Interviewer: The target is a thioesterase domain-containing protein: MRVAPYFIEEYVRWSDVDFAGIIFYGSYVRFFEIAETELFRACGLAYAQVFDRYDVFLPRKAVHSEFYSPARLDDRLRVATYVGRIGTTSLTLNFDVFRGTGQALTAAGWMVLVCVDRKQLRPRPLPAALIEALAPHTLSLEAARAQLGAALPAP

The starting nanobody, numbered sequentially along its chain, is: QVQLVESGGGLVQPGGSLRLSCAASGFTSPYYEMAWFRQAPGKEREGVSWLITVGDTTTYVDSVKDRFTISRHNANNTVYLQMNMLKPEDTAIYYCAADPYDDDDVRPEPLYYWGQGTQVTVSS

Backbone model:
């Protein structure tokens, strides 16, 4: 099966910037949540349906973001989202962010979702059907970065 | 403990074919990643192809797309790289790599176990 990151576009909005017109770091977390939601929807996994169908919730265990260059008011951001590592009870979503048409990363991040039982909120194994539905957008960070031609800043 | 053993390298003429094999053992999860990397003389090691057992999904770098095929044999955890229409620039040591995935690792980077490599030489 051929796979690829799932893309969304977001314009940096007035509410996303500080007084200097530079994107506020918290705005990236909001963009990541939007991108996650749209990736799940594209896989037939709208959140209410996931919760009802599998009797689970998917709370965040970790959120991480790195910022390589500033984005400014009215910049067009392309957020590439893909599922990476898959554990027994958790999965990682990766986000690579590009400005405009470029391939240099302006930001990158990841989230760890933990599958919990809806009633007891205890970790439980990810439903196999949920994992398989995400397959079209599941690829390692190495594979995704190579496919995207993504450029990281020098150390 | 994860162990990887490559085989199938050799000398081939341009336009020829080779099939590399990687016998893998020690996985505890049905979900894991297998990959092929290569390192040409004087160059850094680069990824070539990836397979994730979720849906047997595969990825290729552009330089080998439509010429190379990664696949696996479910029964024995053997991963193959079928290399067709080989070019002199495909000459490299080819390495099998695997990330066995686990719940304790919250970092996104793969944690690869590596094979010892197998030489592929494309020359007339």
């Amino acid at each position: 099966m051929r796979v690829a990151p799932y893309f969304i576009e977001e314009y940096v909005r007035w509410s996303d910037v500080d007084f200097a017109g530079i994107i506020f770091y918290g705005s990236y977390v909001r963009f990541f949540e939007i991108a996650e939601t749209e990736l799940f929807r594209a896989c037939g996994l709208a959140y209410a349906q996931v919760f009802d169908r599998y009797d689970v919730f998917l709370p965040r265990k970790a959120v991480h973001s790195e910022f390589y260059s500033p984005a400014r008011l009215d910049d067009r951001l392309r957020v590439a989202t893909y599922v990476g590592r898959i554990g027994t009870t958790s999965l990682t979503l990766n986000f690579d962010v590009f400005r405009g048409t470029g391939q240099a990363l302006t930001a990158a991040g990841w989230m760890v979702l933990v599958c919990v039982d809806r009633k007891q909120l205890r970790p439980r194994p990810l439903p196999a059907a949920l994992i398989e539905a995400l397959a079209p957008h599941t690829l390692s960070l190495e594979a995704a970065r190579a496919q995207l031609g993504a450029a990281l800043p020098a150390p | 403990q994860v162990q990887l053993v490559e085989s199938g390298g050799g000398l081939v003429q341009p336009g020829g074919s080779l099939r590399l094999s990687c016998a893998a053992s020690g996985f505890t999860s049905p979900y894991y990643e297998m990959a092929w990397f290569r390192q040409a003389p004087g160059k850094e090691r680069e990824g070539v192809s990836w397979l994730i057992t979720v849906g047997d999904t595969t990825t290729y770098v552009d330089s080998v797309k439509d010429r190379f095929t990664i696949s696996r044999h479910n029964a024995n955890n053997t991963v193959y790289l079928q290399m067709n229409m080989l070019k002199p620039e495909d000459t490299a040591i080819y390495y099998c790599a695997a990330d066995p995935y686990d719940d304790d690792d919250v970092r996104p980077e793969p944690l690869y176990y590596w094979g010892q490599g197998t030489q592929v030489t494309v020359s007339s």

Designer: Every structure here, and every gain, loss or tie, is computed rather than measured.

Interviewer: The binder's D102 only grazes target R85 and G87. What does D102S do?

Designer: Predicted binding is about the same, so the parent sequence stays. Serine makes no steady contact, which suggests this side chain matters little.

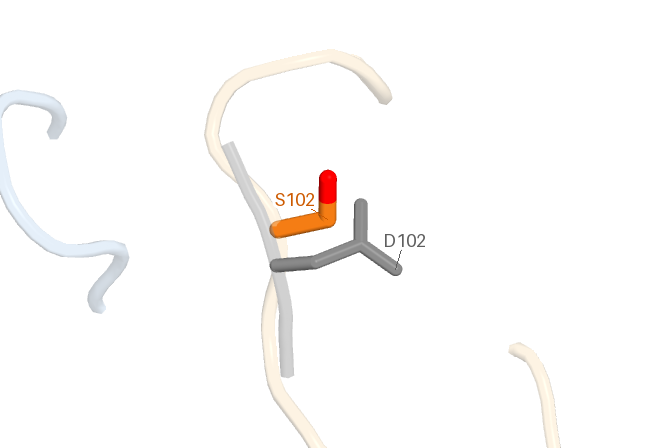
D102S, old side chain gray and new orange, with no target residue (blue in close-ups) near enough to draw. These views use one predicted model apiece and draw its polar contacts as dashes; a bond that most other predictions lack is treated as absent in the text.

Interviewer: In CDR3, Y101 rests on target R85 and I86, D103 hydrogen-bonds to target T88 and T89, and Y112 touches target E142. What about Y101W+D103L+Y112H?

Designer: That candidate is far inferior by the score. W101 additionally reaches target G84 and T138, but L103 loses the hydrogen bonds and H112 has no steady contact. The lost bonds are a plausible cause, though no mutation is isolated.

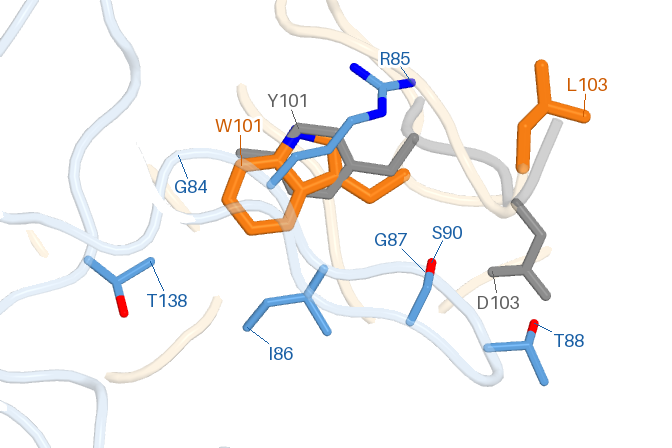
Y101W+D103L with target G84 to T88, S90 and T138.

Interviewer: The binder's P108 lies against target W110 and L141. How does P108Y fare?

Designer: It is superior by the score and becomes the parent sequence. Tyrosine keeps both partners, adds target N94 and hydrogen-bonds to target R145. Elsewhere, binder D104 gains hydrogen bonds to target K61 and T88. The added contacts may help, or removing proline's backbone constraint may let CDR3 settle better.

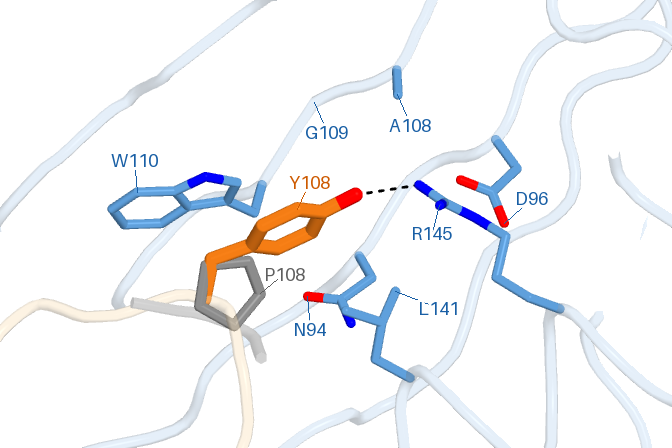
P108Y with target residues including N94, W110, L141 and R145.

Interviewer: And Y101E, replacing the ring that rests on target R85 and I86?

Designer: Predicted binding is much weaker. Glutamate touches target G87 instead, forming no salt bridge with R85. This spot probably needs nonpolar surface against the isoleucine and the arginine's hydrocarbon stem.

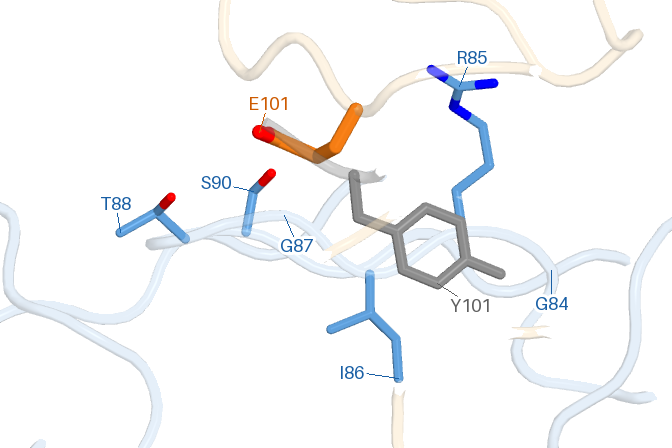
Y101E with target G84 to T88 and S90.

Interviewer: Next door in CDR3, P100 has no steady target contact. What happens with P100V?

Designer: The candidate is inferior by the score. Valine makes no steady contact either, and contacts elsewhere come and go without clearly explaining the result. Proline may support the loop's shape here.

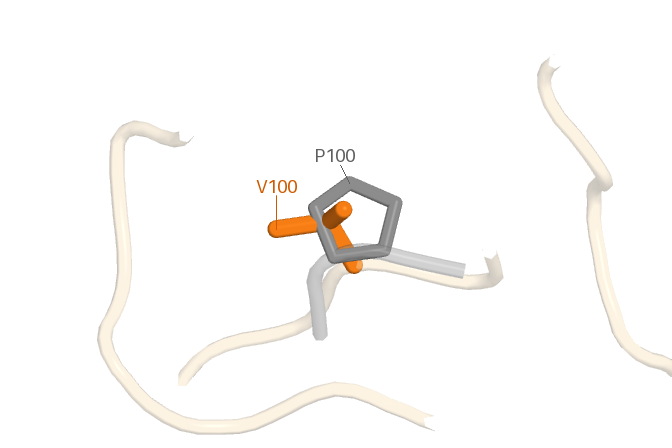
P100V, with the old binder laid onto the new pose and no target residue near enough to draw.

Interviewer: P30 in CDR1 has no steady partner, while V54 in CDR2 meets target I86, I131 and A135. What does P30K+V54A give?

Designer: Stronger predicted binding, so both mutations join the parent sequence. K30 only brushes target T88, and A54 keeps just I86, but binder Y31 gains packing against target I86, G87 and T88. A smaller residue at 54 may let CDR1 settle closer, though this pair alone cannot assign credit.

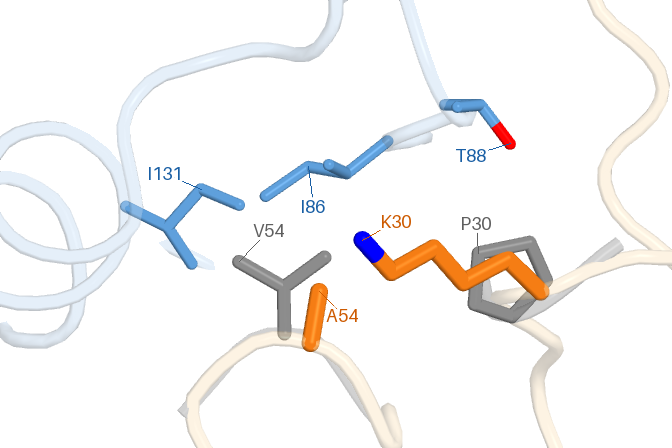
P30K+V54A with target I86, T88 and I131, the old binder laid onto the new pose.

Interviewer: Binder D103 now nestles against target G87 to T89, hydrogen-bonding to the backbone of T88, T89 and S90, the hydroxyls of the latter two, and, through its own backbone, K61. What about D103L alone?

Designer: By the score it is far inferior. Leucine holds none of those contacts. Although similar in size to aspartate, its side chain cannot accept hydrogen bonds, which this target loop appears to require.

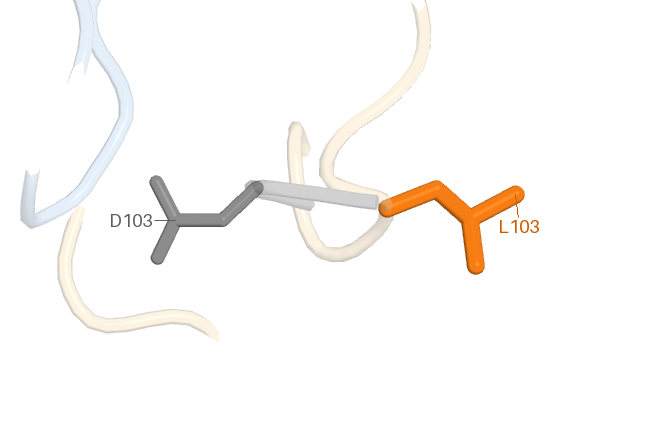
D103L, with the old binder laid onto the new pose and no target residue near enough to draw.

Interviewer: Binder A54 touches target I86. How does A54I compare?

Designer: Predicted binding is weaker, so alanine stays. Isoleucine also reaches target I131 and A135, but binder Y31 loses target I86, G87 and T88. Valine showed the same pattern, so bulk at 54 seems to gain local packing at the expense of more useful CDR1 contacts.

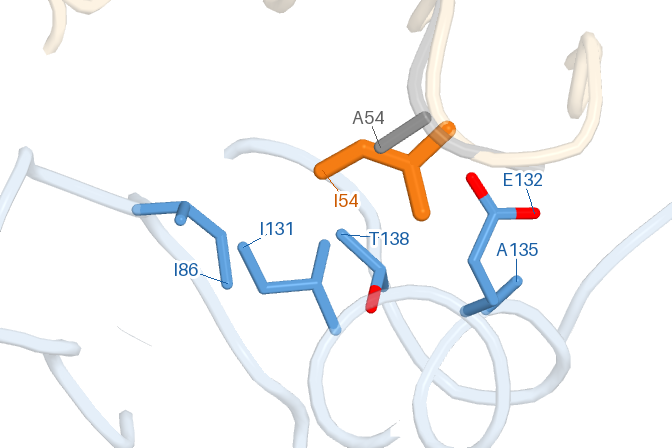
A54I with target I86, I131, E132, A135 and T138, the old binder laid onto the new pose.

Interviewer: W50 in CDR2 covers target S140, E142 and A143, and binder D103 grips the target's G87 to S90 loop. What comes of W50M+D103Y?

Designer: It is far inferior by the score. The nanobody cannot be placed reliably, so there are no new contacts to read. Tyrosine may fit poorly in the aspartate's polar site, and losing the broad tryptophan ring could also hurt.

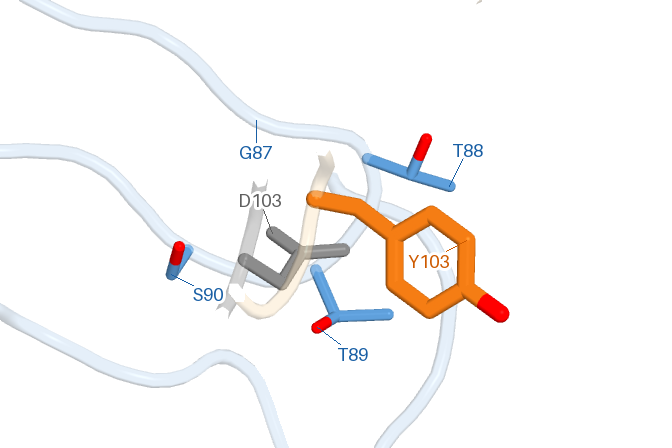
D103Y with target G87, T88, T89 and S90.

Interviewer: Binder T58 grazes target V3, binder D102 grazes target R85, and binder Y108 lies against target N94, W110 and L141. What about T58M+D102R+Y108A?

Designer: This candidate is superior by the score, and all three mutations carry forward. M58 only brushes target M1 and V3, R102 brushes R85, and A108 keeps just W110. Meanwhile, binder V106 gains target W110 and binder P110 gains target E142. No single mutation can take credit, but the tyrosine is dispensable here, consistent with its earlier benefit coming partly from replacing proline.

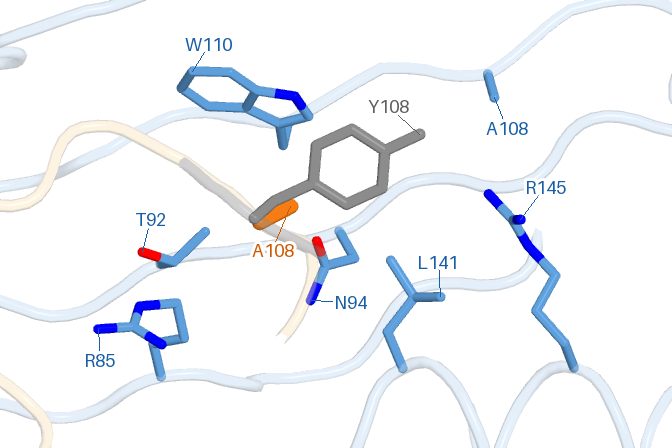
Y108A with target residues including N94, W110, L141 and R145.

Interviewer: In CDR3, D99 forms a salt bridge with target R85, Y101 rests on R85 and I86, and E109 skims R85 and L141. What does D99E+Y101S+E109Q do?

Designer: Predicted binding is much weaker, with no dependable placement on the target. The longer glutamate might misalign the salt bridge, and serine offers little nonpolar surface, but their effects cannot be separated.

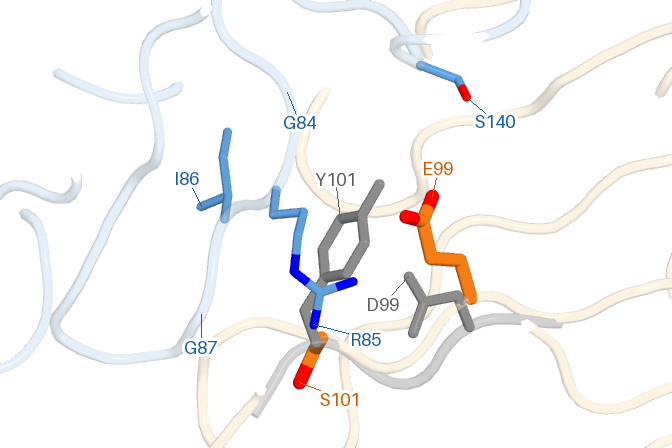
D99E+Y101S with target G84 to G87 and S140, the variant laid onto the earlier design's pose.

Interviewer: Binder Y112 leans on target E142. How about Y112R?

Designer: It proves far inferior by the score. Despite the opposite charges, arginine makes no steady contact with E142 or anything else on the target. Earlier candidates lost the tyrosine's contact without penalty, so that loss alone does not explain the drop.

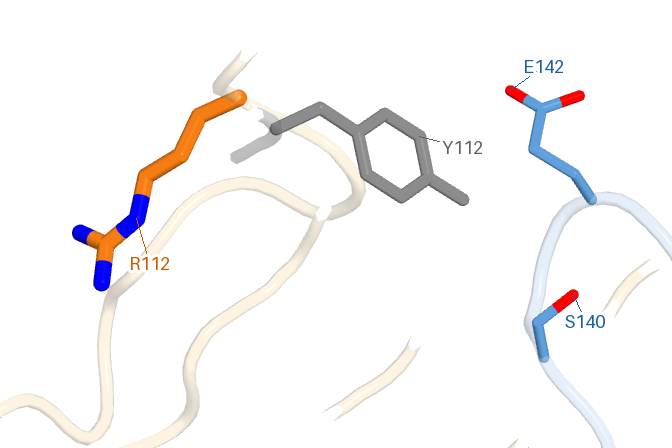
Y112R with target S140 and E142.

Interviewer: What does Y101L do where the binder's tyrosine meets target R85 and I86?

Designer: Predicted binding is essentially unchanged, and the parent sequence keeps tyrosine. Leucine contacts the same residues. Set beside the glutamate result, this suggests that nonpolar packing matters more than the ring or its hydroxyl.

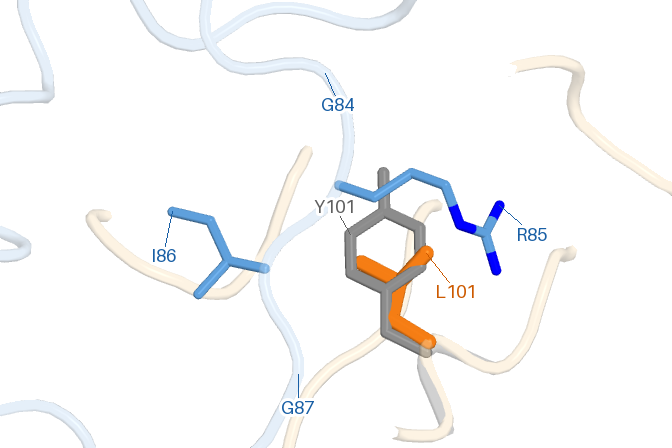
Y101L with target G84, R85, I86 and G87.

Interviewer: Binder I52 sits on target T138 and L139, binder R107 lies against target R85 despite their like charges, and binder E109 skims target R85 and L141. And I52Y+R107W+E109A?

Designer: The candidate is far inferior by the score, and its position is too uncertain to show why. The larger aromatic side chains may crowd the interface, outweighing any relief of charge repulsion.

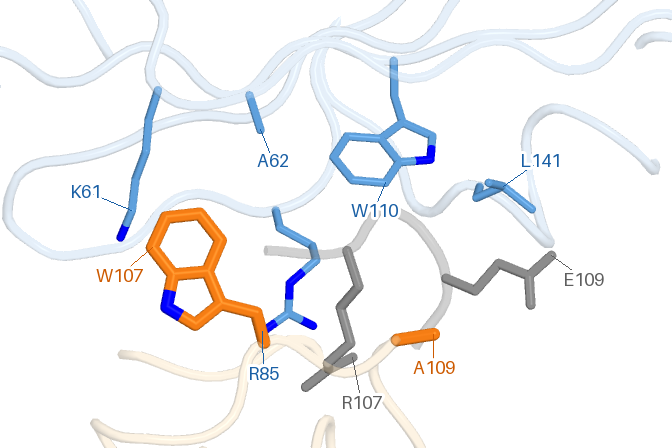
R107W+E109A with target K61, A62, R85, W110 and L141, the variant laid onto the earlier design's pose.

Interviewer: Binder D103 hydrogen-bonds to target K61 and T88 to S90. What happens with D103G?

Designer: Predicted binding becomes much weaker. Glycine makes no steady contact. Since removing the side chain hurts, as leucine does, the likely cause is the missing carboxylate rather than crowding.

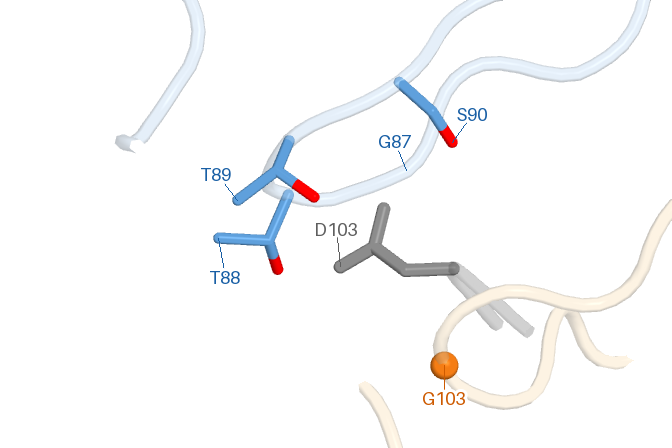
D103G with target G87, T88, T89 and S90.

Interviewer: Which design comes out best overall?

Designer: The one carrying P30K+V54A+T58M+D102R+P108A relative to the start. It is far superior to the start by the score, with a confidently predicted interface.

Its sequence is: QVQLVESGGGLVQPGGSLRLSCAASGFTSKYYEMAWFRQAPGKEREGVSWLITAGDTMTYVDSVKDRFTISRHNANNTVYLQMNMLKPEDTAIYYCAADPYRDDDVRAEPLYYWGQGTQVTVSS

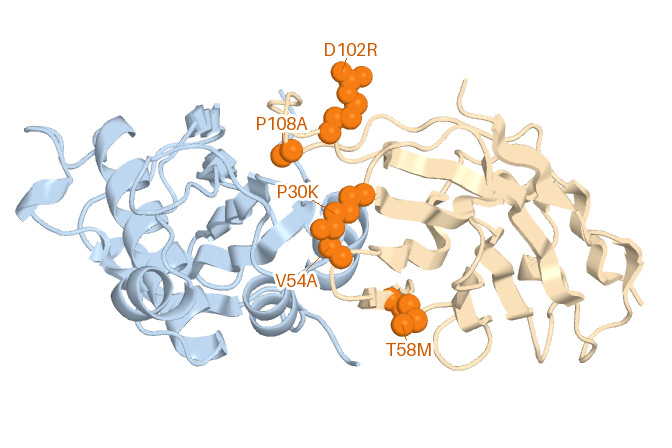
The whole final complex, target pale blue and binder pale orange, with side chains that differ from the start as orange spheres.

Interviewer: What does this target want from a binder?

Designer: The predictions favor aspartate at binder position 103, accepting hydrogen bonds from the target's T88 to S90 loop, and tyrosine or leucine at 101, against target R85 and I86. Binder D99 and D105 supply salt bridges to that same arginine. A small residue is favored at 54, apparently letting binder Y31 reach target I86 to T88, and alanine suffices at 108, beside target W110.

Binder E33, W50, I52, T57 and T59 cover the target's T138 to A143 stretch with packing and hydrogen bonds, though their individual contributions are untested.

In the binder, the predictions argue against leucine or glycine at 103, glutamate at 101, extra bulk at 54, valine in place of P100 and arginine in place of Y112. Neither an opposite charge nearby nor extra local contact guarantees stronger predicted binding.